The surface covered by this nanobody was a patchwork of loops, strand residues and helices, mixing nonpolar side chains with acidic groups and exposed backbone. It belonged to a response regulator from Alphaproteobacteria.

The target sequence was: MRAAGPHFDILVVEDEALLVMDLEAMLEDEGHRLVGEAMSLSEVESLSLDTPPDIAFVDIQLADDSSGLDVCRLIKDRWPSTAVVFLTANPKMIPEDFLGAHGVIPKPFSRSGLLSAMRFIQQGLSDPPPRQDRPQSFIPAPAIDRAWARG

The nanobody began as: QVQLVESGGGSVQAGGSLRLSCAASGRTYILAGMAWFRQAPGKERENVAVILLRSGRTYYAESVKGRFTISRDNAKNTVYLQMNSLKPEDTAVYYCAAIRLYFPDPSDERIYLYWGQGTQVTVSS

Predicted starting complex, target first:
Amino acid sequence: MRAAGPHFDILVVEDEALLVMDLEAMLEDEGHRLVGEAMSLSEVESLSLDTPPDIAFVDIQLADDSSGLDVCRLIKDRWPSTAVVFLTANPKMIPEDFLGAHGVIPKPFSRSGLLSAMRFIQQGLSDPPPRQDRPQSFIPAPAIDRAWARG
Amino acid sequence: QVQLVESGGGSVQAGGSLRLSCAASGRTYILAGMAWFRQAPGKERENVAVILLRSGRTYYAESVKGRFTISRDNAKNTVYLQMNSLKPEDTAVYYCAAIRLYFPDPSDERIYLYWGQGTQVTVSS
Repeated sequence: MRAAGPHFDILVVEDEALLVMDLEAMLEDEGHRLVGEAMSLSEVESLSLDTPPDIAFVDIQLADDSSGLDVCRLIKDRWPSTAVVFLTANPKMIPEDFLGAHGVIPKPFSRSGLLSAMRFIQQGLSDPPPRQDRPQSFIPAPAIDRAWARG
Repeated sequence: QVQLVESGGGSVQAGGSLRLSCAASGRTYILAGMAWFRQAPGKERENVAVILLRSGRTYYAESVKGRFTISRDNAKNTVYLQMNSLKPEDTAVYYCAAIRLYFPDPSDERIYLYWGQGTQVTVSS
């Protein structure tokens, strides 16, 4: 399935360190690279990356009373070319327009759920529409659902 | 990195044709799409056409539909803009640009990470 598109440089914004480690292992096994991590809005503000990440996974409830919604706004302002995907137990906190994010992967998720979501997202970002059915582990933003529809 | 080099600009009379080329080099395999933008004097830069590199699917600004055609030569990592039935209002600097990732609004210049230097197209009446 590596023919579906290029590898991604990924930012993870998540305050649970063990989950970040699990994400790194799963994503790197698929050939992607974790290029940054942050636990809070202020840590995202302090990041020095040479180039914008391709994807940012962003949990909504973060350390220091930070909100992943504010992180999404910051990322979209700072790096308009970065796709944001929320990774959260609280998908109902996401506004209807997703603040310009591509979608959400609800917690909890299995390894197979994350990887199927990644394959779907990779196809949609590299060569829409994705050629497989949307996995249960990924809920696209309405604009993305329309943009990635077959037909 | 990716580098983009435009060529083919010049002067032409209204009703004429020009073909622009944009050669991509470097890590071109990472690109999802390429596009042409243009900026007329005193105006904001605007999208003209987009091509998705794998499917060949295209998008055009309404002002150029039926007159301009974007295409790609995969072997040369080059995209073209064939411009027919040119009008004085097509006078602008034309820029080649490339995106890493497809977004629903490919006309938004802010998602394009790679840009050429621009080539002047002048259409006289």

Numbering ran sequentially along each chain, without an antibody scheme. All structures and binding effects were computed, and none was tested experimentally. Each candidate carried swaps made in the best design so far, the template.

The first candidate, p.Arg57Lys + p.Arg100Pro, lost heavily to the template on predicted binding. The binder's Arg57, in CDR2, had hydrogen-bonded to the backbone of target Pro128. Its Arg100, in CDR3, had bonded to the backbone of target His7 and formed a salt bridge with target Asp54. No reliable complex emerged afterward. Proline could supply neither Arg100 interaction, a plausible cause, though the swaps were not separated.

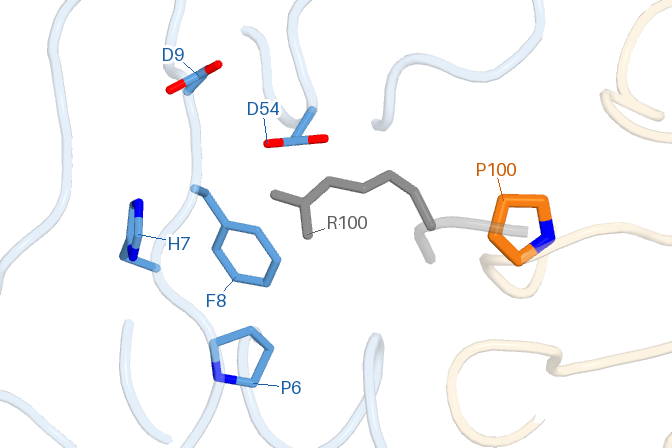
The site of p.Arg100Pro is shown near target His7, Phe8 and Asp54, with the old side chain gray, the new orange and target residues blue. Here and below, any dashes link polar atoms that lie close in one sampled model; only those that persist from model to model count as bonds in the text.

For p.Ile111Ala, the predicted direction of binding was steeply downward. This CDR3 isoleucine had only grazed target Pro80 and Ser81, yet with alanine the binder could not be placed convincingly. Such light contact hardly explained the loss; perhaps isoleucine supported the loop's own shape.

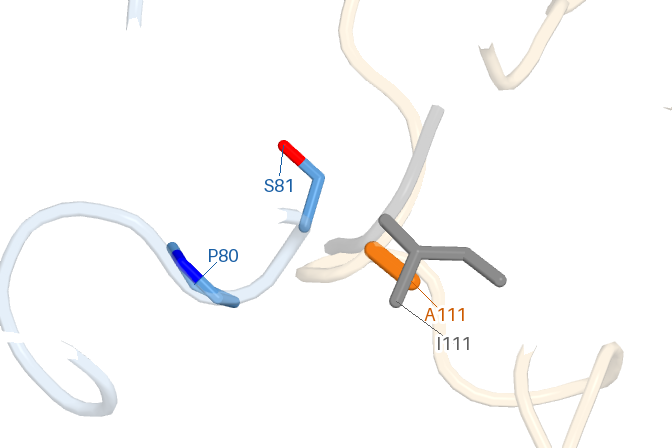
The binder's p.Ile111Ala appears beside target Pro80 and Ser81.

Under p.Tyr29Phe + p.Tyr102Phe, modelled affinity moved upward, and both swaps entered the template. Each removed a hydroxyl. In CDR1, position 29 gave up a faint touch on target Pro6. In CDR3, Phe102 kept the backbone-to-backbone hydrogen bond with target Leu125 and still lay against target Pro128. The contacts left the gain unexplained.

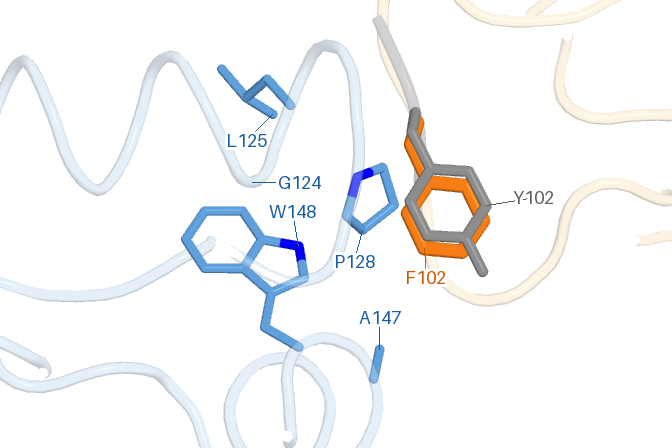
Target Leu125, Pro128, Ala147 and Trp148 are drawn around p.Tyr102Phe.

Against this template, p.Leu52Ile + p.Pro104Tyr was predicted to lose by a wide margin. The binder's Leu52, in CDR2, had brushed target Pro128, while its Pro104, in CDR3, had rested on the target helix bearing Ala143, Ile144 and Ala147. The candidate had no dependable binding geometry. Tyrosine may have crowded that helix or loosened a turn held by proline.

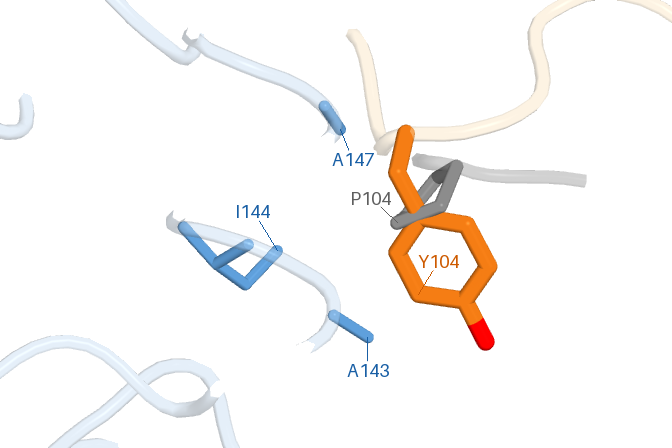
The swap p.Pro104Tyr is shown with target Ala143, Ile144 and Ala147.

With p.Phe102Leu + p.Phe103Trp, the binding forecast pointed sharply down. The binder's Phe102 had engaged target Leu125 and Pro128, and its Phe103 had nestled among target Ser81, Thr82, Ala83 and His102. The new arrangement was too uncertain to read. Tryptophan may have been too large for that niche, and leucine a poor substitute for a flat ring.

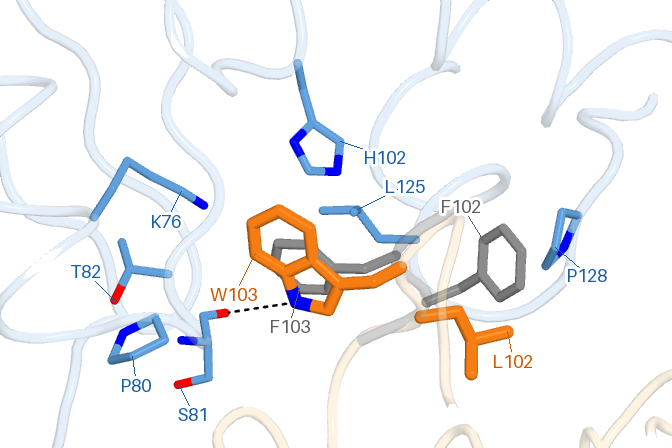
The pair p.Phe102Leu + p.Phe103Trp appears with target Ser81, Thr82, His102, Leu125 and Pro128.

Under p.Arg57Phe + p.Leu113Ala, expected affinity fell. Binder position 57 held no lasting contact before or after, while shortening Leu113 in CDR3 removed its contact with target Ser81. Nearby, binder Phe102 gained contacts with target His102, Leu125 and Ile144, but binder Pro104 left target Ala147. The lost packing may have outweighed those gains.

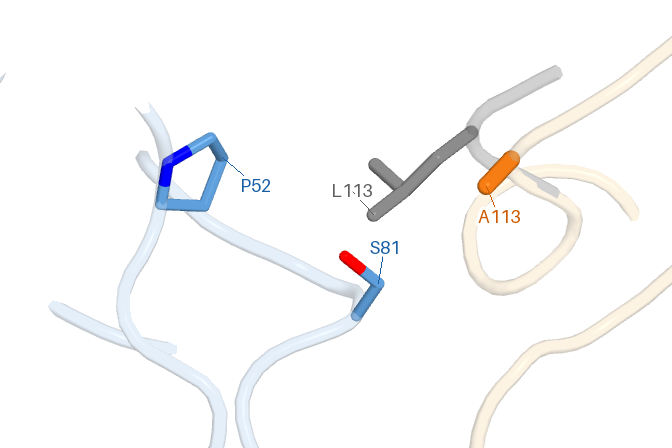
Target Pro52 and Ser81 accompany the binder's p.Leu113Ala.

Compared with the template, p.Arg54Gly + p.Arg110Met was predicted to bind less well. In CDR2, Arg54 had leaned on target Asp127, which glycine scarcely reached. In CDR3, methionine preserved arginine's contact with target Pro80. Although binder Ser55 gained a hydrogen bond to target Asp127, removing two positive charges, one beside that acid, may have cost more.

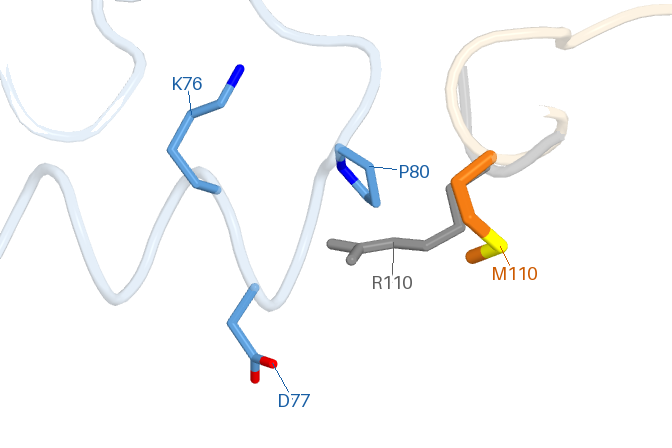
The swap p.Arg110Met is drawn near target Lys76, Asp77 and Pro80.

For p.Ala32Ser + p.Arg57Ile, the computed direction was downward. Position 32, in CDR1, sat against target Ser126 either way, and binder position 57 still had no stable partner. The contacts offered no explanation, though partly burying a new hydroxyl could have carried a cost.

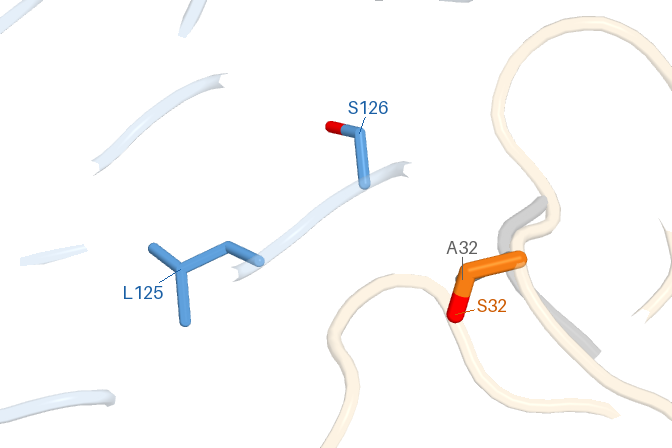
The binder's p.Ala32Ser sits beside target Leu125 and Ser126.

Under p.Arg54Ile + p.Pro104Ile, predicted affinity dropped a long way. The binder's Ile54 still met target Asp127, but without a complementary charge. Its Ile104 retained target Ala143 and Ile144 while losing Ala147. So modest a contact change suggested that charge or proline's rigidity mattered beyond simple touching.

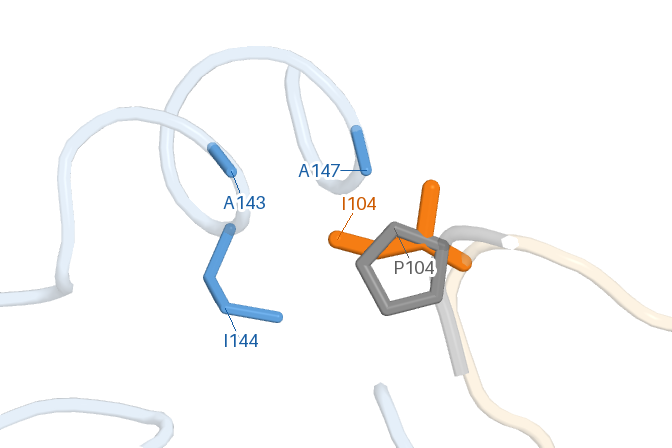
Target Ala143, Ile144 and Ala147 are shown with p.Pro104Ile.

Against the template, p.Leu101Val won on modelled binding, and it was carried forward. The smaller CDR3 side chain kept target Phe8 and Leu125 but withdrew from target Asp54. Next door, binder Phe102 gained a backbone hydrogen bond to target His102 and packing against target Leu125 and Ala147, while binder Pro104 lost that alanine. This lone swap earned the credit, perhaps by taking nonpolar bulk away from an acid and letting the loop settle.

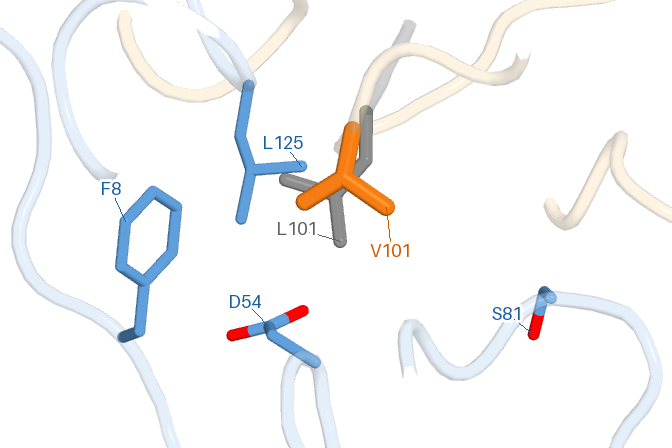
The swap p.Leu101Val appears among target Phe8, Asp54, Ser81 and Leu125.

With p.Phe102Tyr + p.Pro106Leu, the binding estimate pointed upward, and the pair joined the template. The restored tyrosine kept phenylalanine's contacts, including target Trp148, and added target Ile144, while binder Leu113 left target Ser81. Position 106, also in CDR3, made no persistent contact in either form. The benefit could have come from tyrosine's longer reach or from altered loop flexibility.

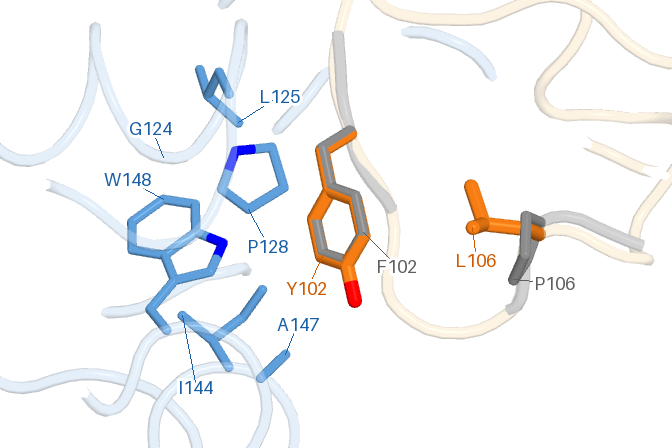
The pair p.Phe102Tyr + p.Pro106Leu is shown with target Leu125, Pro128, Ile144, Ala147 and Trp148.

Under p.Arg54Tyr + p.Tyr102Arg, modelled affinity plunged. The binder's Arg54 had touched target Pro6, Ser126 and Asp127 and hydrogen-bonded to the serine's backbone. Its Tyr102 had lain among target Leu125, Pro128, Ile144, Ala147 and Trp148. No trustworthy complex remained, plausibly because a charge suited that nonpolar patch badly, although the CDR2 swap may have contributed.

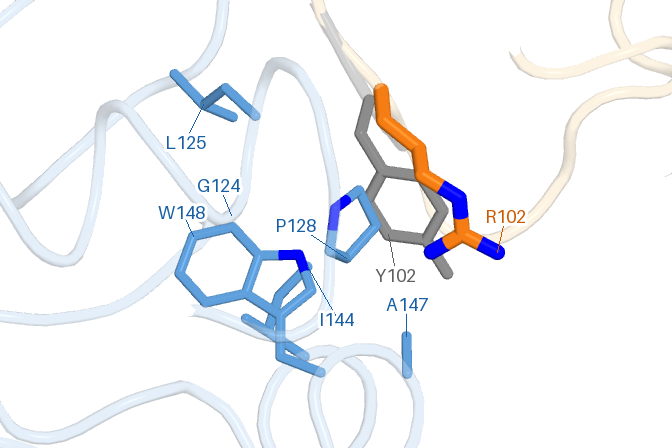
Target Leu125, Pro128, Ile144 and Trp148 are drawn around p.Tyr102Arg.

The candidate p.Ser55Asn + p.Leu113Phe was predicted to roughly tie with the template, which stayed unchanged. Binder position 55 traded a glancing contact with target Asp127 for a hydrogen bond to the backbone of target Pro128. Binder Phe113 kept target Pro52 and added Thr51, and binder Arg100 gained hydrogen bonds to target Pro52, Pro53 and Ser81. These extra contacts brought no evident predicted benefit, perhaps because exposed polar groups were already satisfied by water.

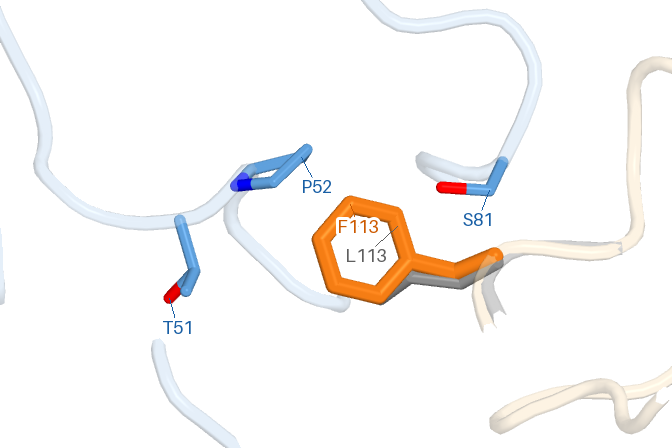
The binder's p.Leu113Phe appears near target Thr51, Pro52 and Ser81.

For p.Tyr102Val + p.Arg110Leu, the expected direction of binding was down. Valine kept its hold on target Leu125 and Pro128 but lost target His102, Ile144, Ala147 and Trp148. Its neighbour Val101 shifted from target Phe8 to target Asp54, while binder Leu110 still met target Pro80. Losing the ring's reach seemed the likelier cause, though a positive charge disappeared too.

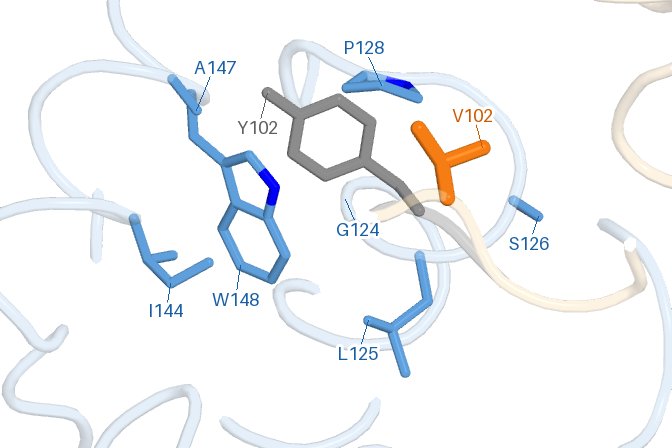
The swap p.Tyr102Val is drawn with target Leu125, Pro128, Ile144, Ala147 and Trp148.

Under p.Leu52Tyr + p.Arg110Tyr, computed affinity moved downward. The tyrosines kept their predecessors' partners, target Pro128 and Pro80 respectively, and binder Arg57 regained its bond to the target backbone. However, binder Arg54 lost packing against target Ser126, as did binder Tyr102 against target Ile144. The added rings may have nudged both loops out of place.

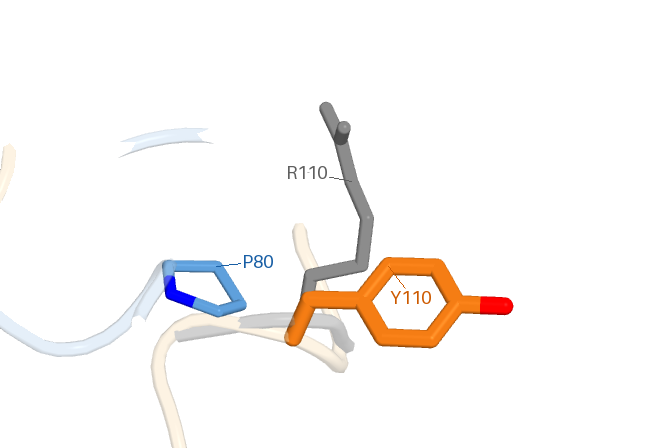
Target Pro80 is shown beside p.Arg110Tyr.

The best design overall carried p.Tyr29Phe + p.Leu101Val + p.Pro106Leu, with position 102 back at tyrosine, and was predicted to bind far better than the start.

Its sequence was: QVQLVESGGGSVQAGGSLRLSCAASGRTFILAGMAWFRQAPGKERENVAVILLRSGRTYYAESVKGRFTISRDNAKNTVYLQMNSLKPEDTAVYYCAAIRVYFPDLSDERIYLYWGQGTQVTVSS

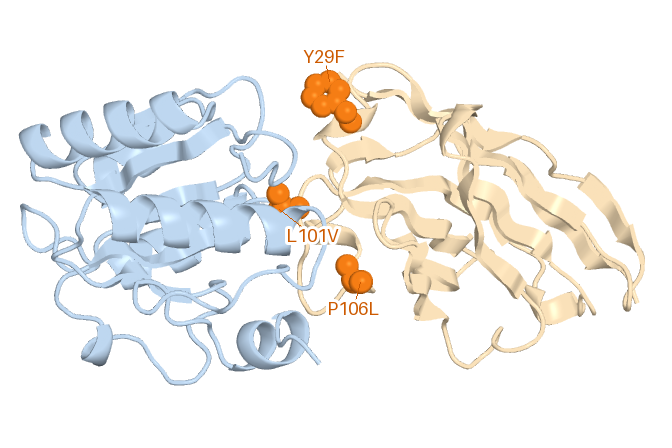
The whole final complex shows the target in pale blue, the binder in pale orange and the side chains differing from the start as orange spheres.

What, then, did this target want? The predictions favored an interface carried by the binder's CDR3: positive Arg100 against target Asp54, compact nonpolar Val101 against target Phe8 and Leu125, and an aromatic ring at 102 spanning target Leu125, Pro128 and the nearby helix. They also favored retaining the binder's Phe103 beside target Ser81 and His102, and its small, rigid Pro104 against target Ala143 and Ile144.

Around that core, they favored keeping the binder's small Ala32, aliphatic Leu52 and Ile111, positive Arg54 and Arg110, and a sizeable nonpolar residue at 113. They argued against proline at 100, a charged or nonaromatic residue at 102, extra bulk at 103 or 104, and trimming 111 to alanine. Most of these preferences came from paired swaps, and only those at 101 and 111 were tested alone.